Editing a minibinder against a lipocalin-like protein

The target is a lipocalin-like domain-containing protein from Saprospiraceae.

Target sequence: MNKSIYLFLFMLIGASCKKDTLINNSLIKGKWMVTEAHRDGKKTKMMSGAYFYFDDSIISTNYMGADNQFYYYIDKNNIFEKTHNELLFQTLLDKEQNLIFETKIQNVPFTLKLKKE

Starting binder sequence: NEKKERYKRFYSKFAKNFLARYFPDKEVVEEAAEIIDKLFESNDEEKLKKKLKELIKKYGGDENDEEVDDRAEYFILIFMEFERLIKKQ

The two are predicted to dock like this:
Amino acid sequence: MNKSIYLFLFMLIGASCKKDTLINNSLIKGKWMVTEAHRDGKKTKMMSGAYFYFDDSIISTNYMGADNQFYYYIDKNNIFEKTHNELLFQTLLDKEQNLIFETKIQNVPFTLKLKKE
Amino acid sequence: NEKKERYKRFYSKFAKNFLARYFPDKEVVEEAAEIIDKLFESNDEEKLKKKLKELIKKYGGDENDEEVDDRAEYFILIFMEFERLIKKQ
Repeated sequence: MNKSIYLFLFMLIGASCKKDTLINNSLIKGKWMVTEAHRDGKKTKMMSGAYFYFDDSIISTNYMGADNQFYYYIDKNNIFEKTHNELLFQTLLDKEQNLIFETKIQNVPFTLKLKKE
Repeated sequence: NEKKERYKRFYSKFAKNFLARYFPDKEVVEEAAEIIDKLFESNDEEKLKKKLKELIKKYGGDENDEEVDDRAEYFILIFMEFERLIKKQ
């Protein structure tokens, strides 16, 4: 089971300088729940309640409706799939400890807001 | 052909698990999955969207037209992504 994320978005967002905490494996480990999602800038209910579970090397998630696992690594607040070094999520940790993911599905941008359980 | 048959079984299982998050009964999920399988094989996205909207209105609770459209478009998007990911295997 694989997911593809286009590198174009990585190139555009990777140049952004954000002030907040850099994420790392220790900070991100554990279970996070999607509390809010936007599809192409418009709020949607479709991914609410999805989970992400991070251990040291694997993401487990059902955010697209079915359980998937990815080997991952983190570089400058971006989460990459390890086999092909493809960008999975661009991330931001806000001051309320919400984890914000930006990704694309079929070239459609999604923004996910996650809260740690 | 063998690869196509494994694909269909795998895709069908994922589609049913996905639909079970959004529809209340196993019978409704089975009905929805059958409609999706037939229409997805025909590559008729407009007819699939129409049928998904009908199912959402009938079983999806108290949703306005905009929310029905959003859910139907999201379902199609995810089913396309499942097909793409499975075919890469």

All structures and binding outcomes here are computed predictions, not measurements.

The first variant carries Phe10Tyr and Phe14Ile, and its predicted interface is about as stable as that of the parent, the best design so far. Both edits lie in binder helix 1. Position 10 has no lasting target contact either way, while Ile14 only grazes target Ala66, where Phe14 rested. That contact seems to matter little, and the parent stays.

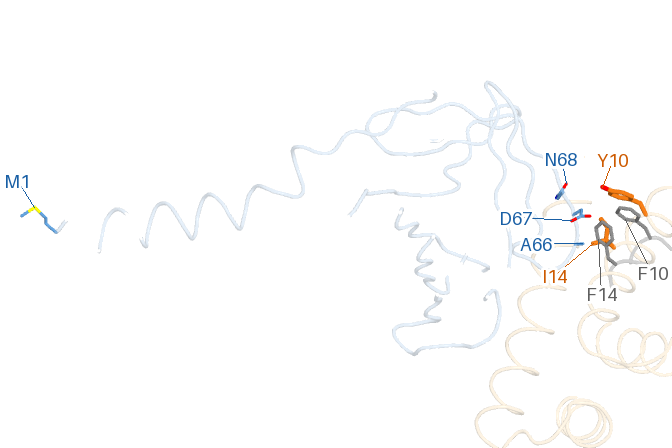
Phe14Ile and Phe10Tyr with target Ala66, Asp67 and Asn68, showing old side chains in gray, new ones in orange and target residues in blue. Here and below, any dashes link polar atoms that lie close in one sampled model; only those that persist from model to model count as bonds in the text.

When Tyr74Val and Gln89Met are modeled, the complex is essentially unaffected, so the parent is kept. Tyr74, in binder helix 4, lies against target Met46, Met47 and Phe110. The smaller valine loses Met47 but retains the other two, perhaps enough nonpolar contact to compensate. Binder position 89 stays clear of the target.

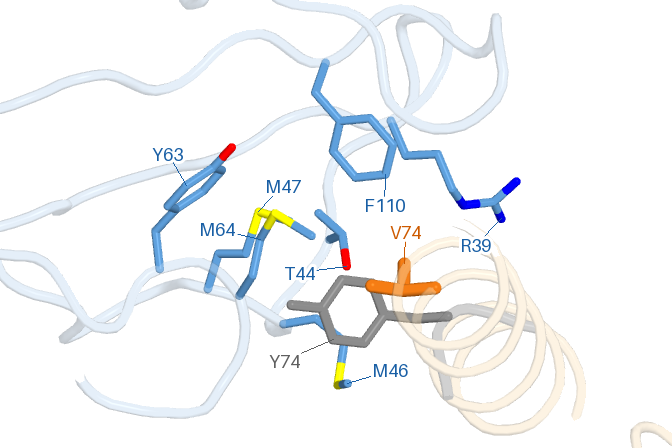
Tyr74Val with target Met46, Met47 and Phe110.

As far as predicted binding goes, Arg21Asp with Tyr74Gln is detrimental and is dropped. Binder Arg21, in helix 1, loses its hydrogen bond to the backbone of target Asn62. Gln74 gives up target Met47, though it hydrogen-bonds to target Arg39 and Thr44. The new bonds apparently fail to cover the losses, but either edit could be responsible.

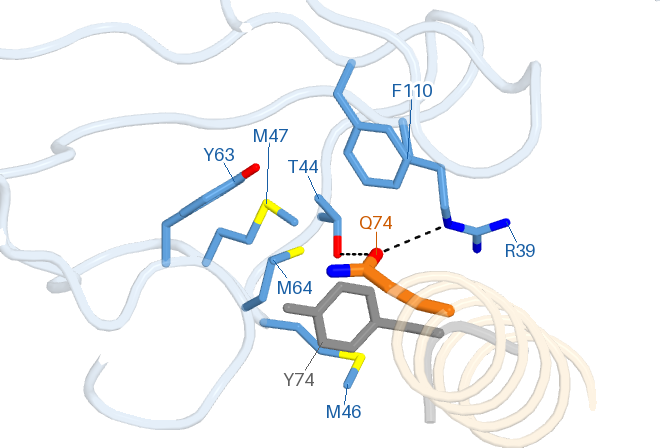
Tyr74Gln with target Arg39, Thr44, Met46, Met47 and Phe110.

Should Ile78Tyr and Lys88Met be made, recognition of the target is expected to deteriorate sharply, and neither is kept. In the parent, binder Ile78 sits against target Met64 and Ile105, while Lys88, near the end of the same helix 4, has no persistent partner. The variant cannot be placed reliably, so crowding by the bulky tyrosine is only a guess.

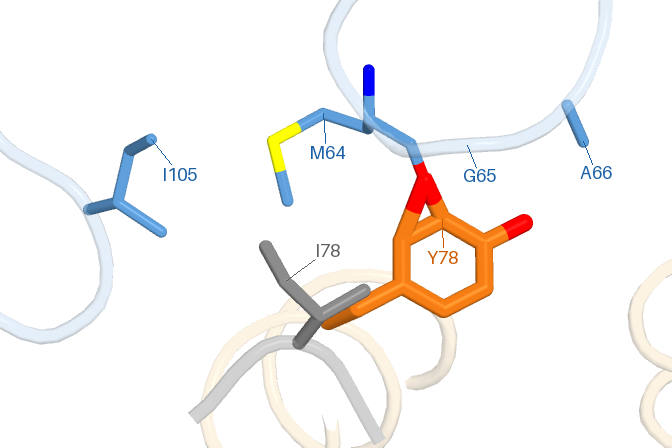
Ile78Tyr with target Met64 and Ile105.

Introduce Leu77Trp and Ile78Val and what you get is a steep decline in predicted binding, with no dependable arrangement of the complex. The parent, which stays, uses Leu77 to cover target Ile105, Val108 and Phe110. Enlarging it while shrinking its neighbor may spoil the fit to this hydrophobic patch.

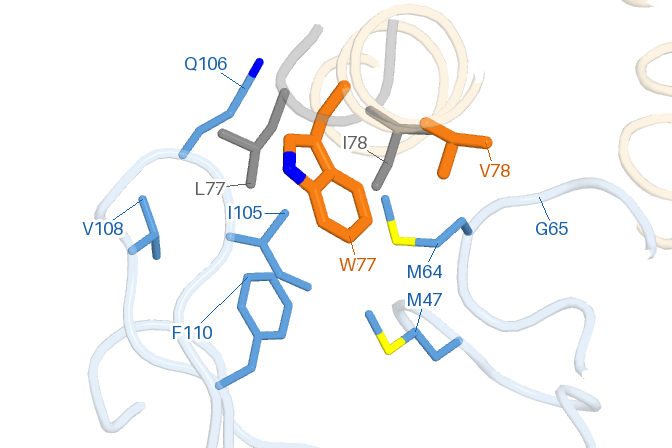
Leu77Trp and Ile78Val with target Met64, Ile105, Val108 and Phe110.

The modeled interface after Asp70Gln and Glu81Lys is far less stable, and the pair is discarded. In helix 4 of the parent, Asp70 forms a salt bridge with target Arg39 and a hydrogen bond with Thr44. Binder Glu81 lies along target Met64 and Ile105 and hydrogen-bonds to Gln106. The new geometry is uncertain, but neutralizing one charge and reversing the other could disturb both sites.

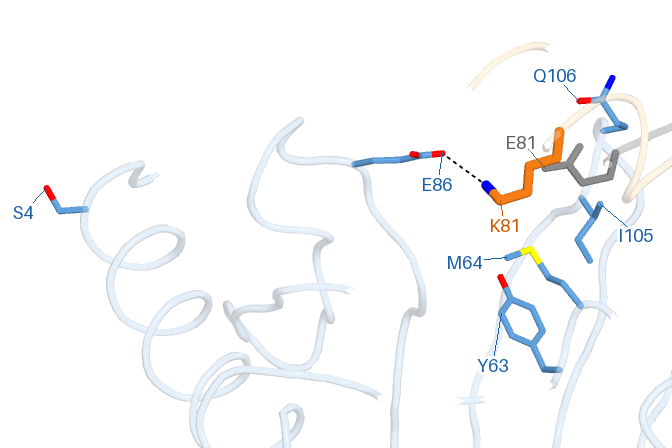
Glu81Lys with target Met64, Ile105 and Gln106.

When Leu77Ile and Arg84Gln are modeled, the complex is about as stable as before. Ile77 keeps leucine's three hydrophobic partners and adds target Gln106. Binder Gln84, further along helix 4, hydrogen-bonds to that same residue, which arginine only brushed. Extra contacts need not bring a net gain, and the parent stands.

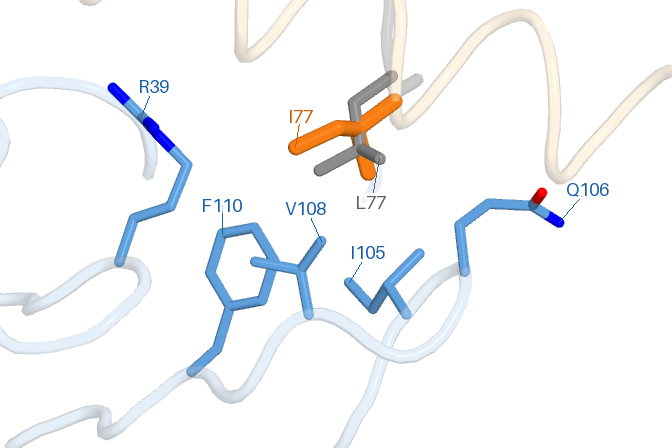
Leu77Ile with target Ile105, Gln106, Val108 and Phe110.

For predicted binding, Arg71Trp with Glu81Gly is severely detrimental and is set aside. The parent's Arg71, in helix 4, rests against target Met46. Glycine removes the side chain that reached target Met64, Ile105 and Gln106, and it tends to weaken helices. With no trustworthy placement of the variant, these remain possible causes only.

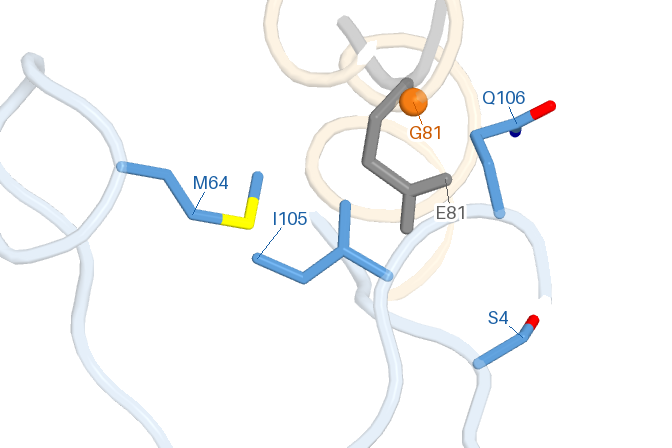
Glu81Gly, overlaid on the parent's pose, with target Met64, Ile105 and Gln106.

Should Phe10Asn and Tyr74Leu be made, predicted recognition deteriorates greatly, leaving the binding geometry unresolved and the parent unchanged. The contacts do not explain this, since binder Phe10 has no regular target partner and valine was tolerated at 74. Leucine's shape might suit the site poorly, or polar Asn10 might unsettle the binder's own fold.

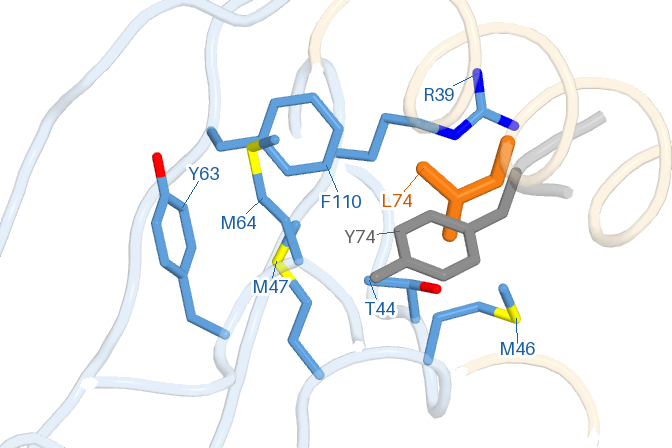
Tyr74Leu with target Met46, Met47 and Phe110.

Introduce Phe18Ile and Leu77Ile and the prediction is an improvement in binding, making this the new parent. In binder helix 1, Ile18 keeps target Gly65 but releases Met64. Ile77 again adds target Gln106 to its hydrophobic partners. Leu77Ile brought no gain alongside Arg84Gln, so the benefit may come from position 18 or from the combination.

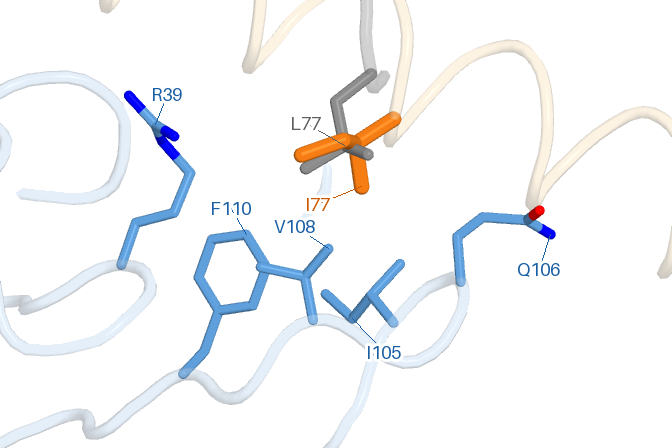
Leu77Ile with target Ile105, Gln106, Val108 and Phe110.

The predicted interface after Leu48Tyr and Lys88Arg is more stable, and both edits are carried forward. Binder position 48, in helix 3, stays off the target. In the current parent, Lys88 touches target His84 and forms a salt bridge with Glu86. Arg88 keeps both, adds a hydrogen bond to His84 and also pairs with the target's own Glu81. Its broad guanidinium group plausibly suits this acidic patch, although the edit is not tested alone. Elsewhere, binder Arg21 and Asp62 gain salt bridges with target Asp67 and Lys45, respectively.

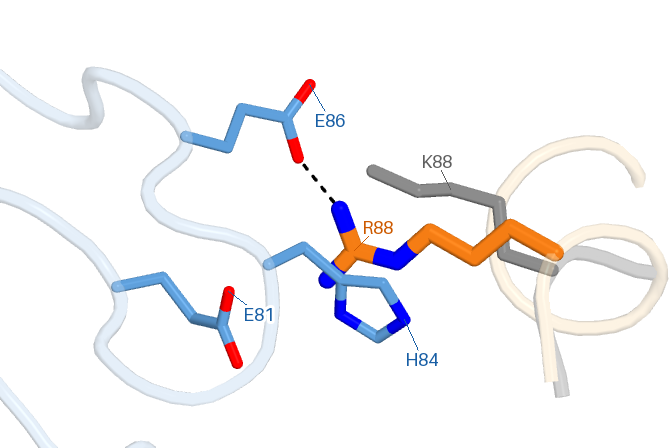
Lys88Arg with target Glu81, His84 and Glu86.

When Phe14Ile and Ala15Leu are modeled, the complex is stabilized, and this variant becomes the parent. Neither helix 1 position holds a target contact before or after, so contacts offer no explanation. Better packing within the binder is one possibility.

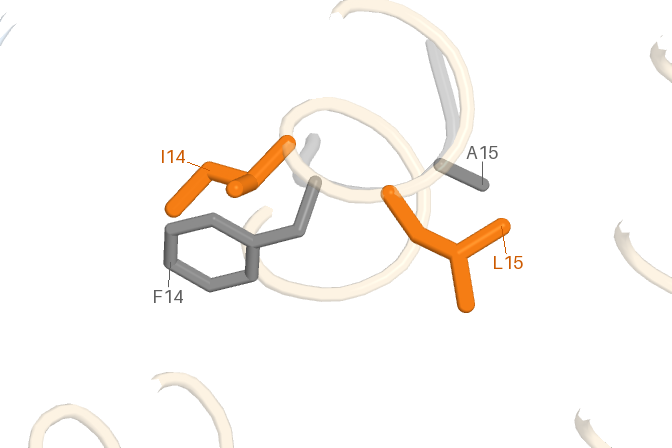
Phe14Ile and Ala15Leu, with no target residue close enough to be drawn.

In terms of predicted binding, Met80Leu with Arg88Asn is detrimental, so the parent stays. Leu80, in helix 4, touches target Gln106 just as methionine did. The short, neutral Asn88 loses both salt bridges and scarcely reaches target His84. Binder Glu81 also comes close to the like-charged target Glu86. Losing the positive charge is the likelier cause.

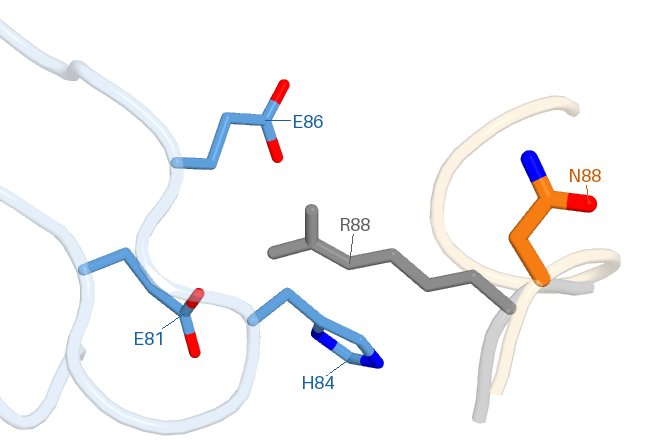
Arg88Asn with target Glu81, His84 and Glu86.

Should Arg71Gln and Glu81Asp be made in the binder, recognition is expected to deteriorate drastically, with no credible bound arrangement, and the pair is dropped. Aspartate keeps the charge but may be too short to lie along target Met64 and Ile105 and still reach Gln106. The contact between binder position 71 and target Met46 could also suffer.

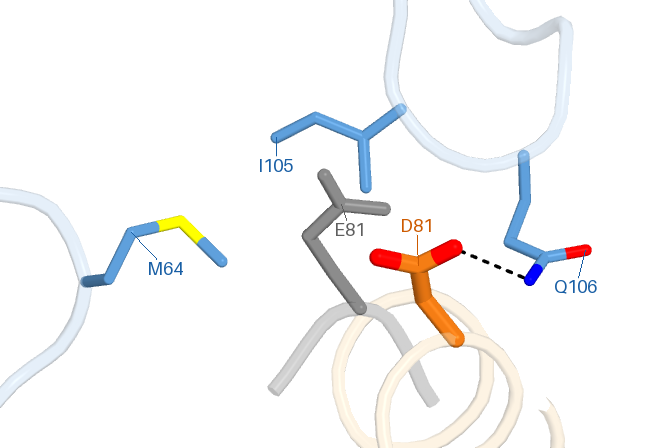
Binder Glu81Asp with target Met64, Ile105 and Gln106.

Introduce Asp70Leu and Glu73Asp and predicted binding declines, leaving the parent in place. Leu70 cannot reproduce aspartate's salt bridge to target Arg39 or its hydrogen bond to Thr44. Asp73, a helical turn away, forms its own salt bridge with Arg39, but this apparently does not compensate. Binder Ile77 also loses target Phe110.

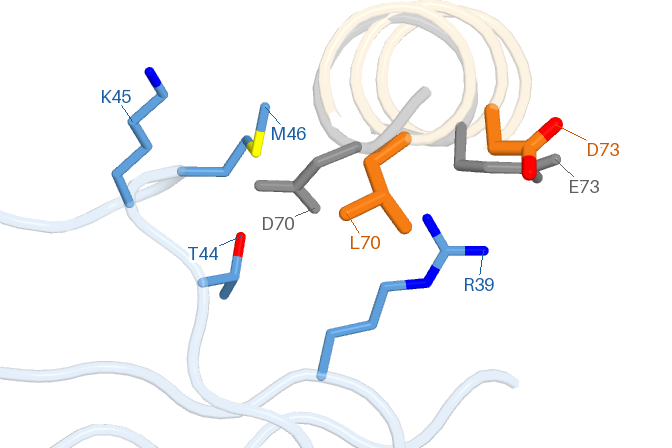
Asp70Leu and Glu73Asp with target Arg39, Thr44 and Met46.

The modeled interface after Ile77Lys and Leu85Phe is much less stable, and neither edit is retained. The variant's placement is unreliable, but a charged lysine would probably be costly against target Ile105, Val108 and Phe110. Binder Leu85, in helix 4, only skims target Met64 and Glu86, and a larger ring there might also interfere.

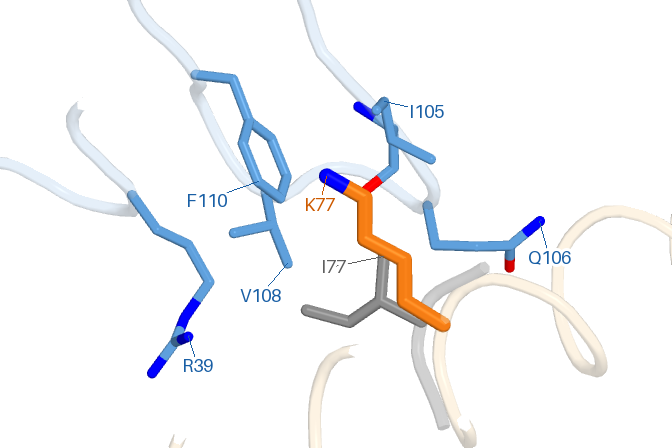
Ile77Lys, overlaid on the parent's pose, with target Ile105, Val108 and Phe110.

When Glu30Lys and Tyr74Thr are modeled, the complex is destabilized, and the parent is kept. Binder position 30, in helix 2, is away from the target. Thr74 retains target Met46 and hydrogen-bonds to Arg39, but loses Met47 and the bond this parent's tyrosine makes to the backbone of target Tyr63. As with glutamine, a polar side chain may suit these methionines poorly.

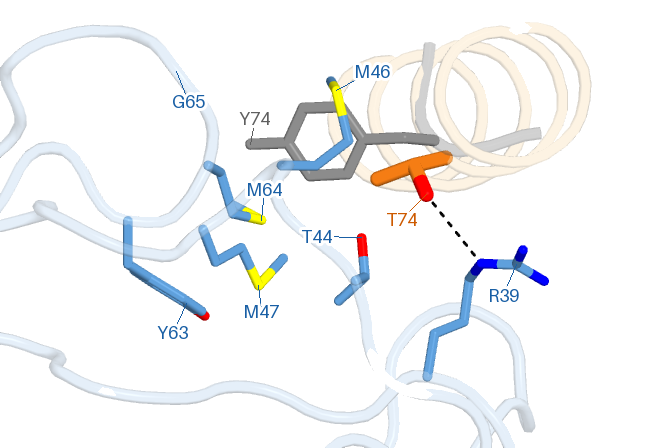
Tyr74Thr with target Arg39, Met46, Met47 and Tyr63.

As far as predicted binding goes, Ile18Tyr with Arg88Thr is detrimental and is not adopted. Tyr18 keeps target Gly65 and trades Ala66 for Met64, while Thr88 loses all of arginine's contacts. This echoes the Asn88 variant, though the ring at 18 may contribute.

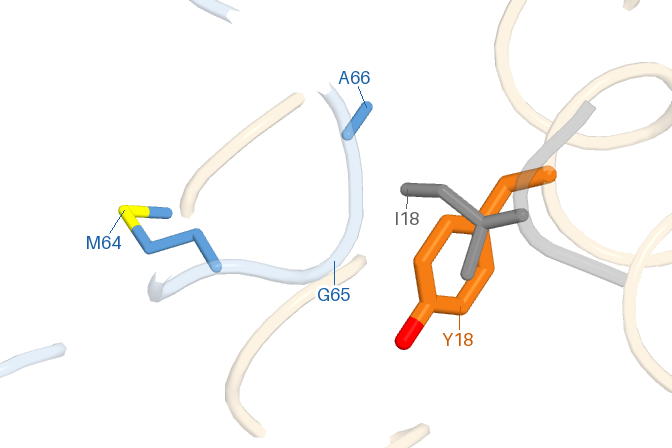
Ile18Tyr with target Met64, Gly65 and Ala66.

The best design overall is therefore the last parent, carrying Phe14Ile, Ala15Leu, Phe18Ile, Leu48Tyr, Leu77Ile and Lys88Arg. It is predicted to bind far better than the starting design, with a confidently modeled interface.

Final binder sequence: NEKKERYKRFYSKILKNILARYFPDKEVVEEAAEIIDKLFESNDEEKYKKKLKELIKKYGGDENDEEVDDRAEYFIIIFMEFERLIKRQ

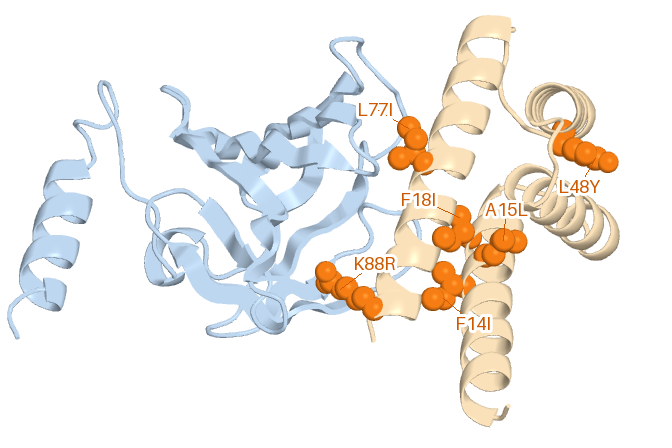
The final complex, with the target in pale blue, the binder in pale orange and side chains that differ from the start as orange spheres.

The predictions favor an interface carried by binder helix 4, with a hydrophobic middle and charged ends, although paired edits leave individual contributions uncertain. The middle takes isoleucine or leucine at 77, against target Ile105, Val108 and Phe110, and isoleucine at 78, against target Met64. Tyrosine at 74 covers target Met46 and Met47, with valine tolerated in the starting design.

Around this center, the favored binder keeps Asp70 for target Arg39 and Thr44, Glu81 for target Met64, Ile105 and Gln106, and Arg88 for target Glu81, His84 and Glu86. Binder Glu66 and Glu67, never edited, pair with target Lys42 and Lys45. From helix 1, Ile18 and Arg21 meet the target loop from Gly65 to Asp67.

The predictions argue against large rings at binder positions 77 and 78, a charge at 77, and glutamine, threonine or leucine at 74. They also disfavor losing the charge at 70 or 88, or replacing binder Glu81, even with aspartate.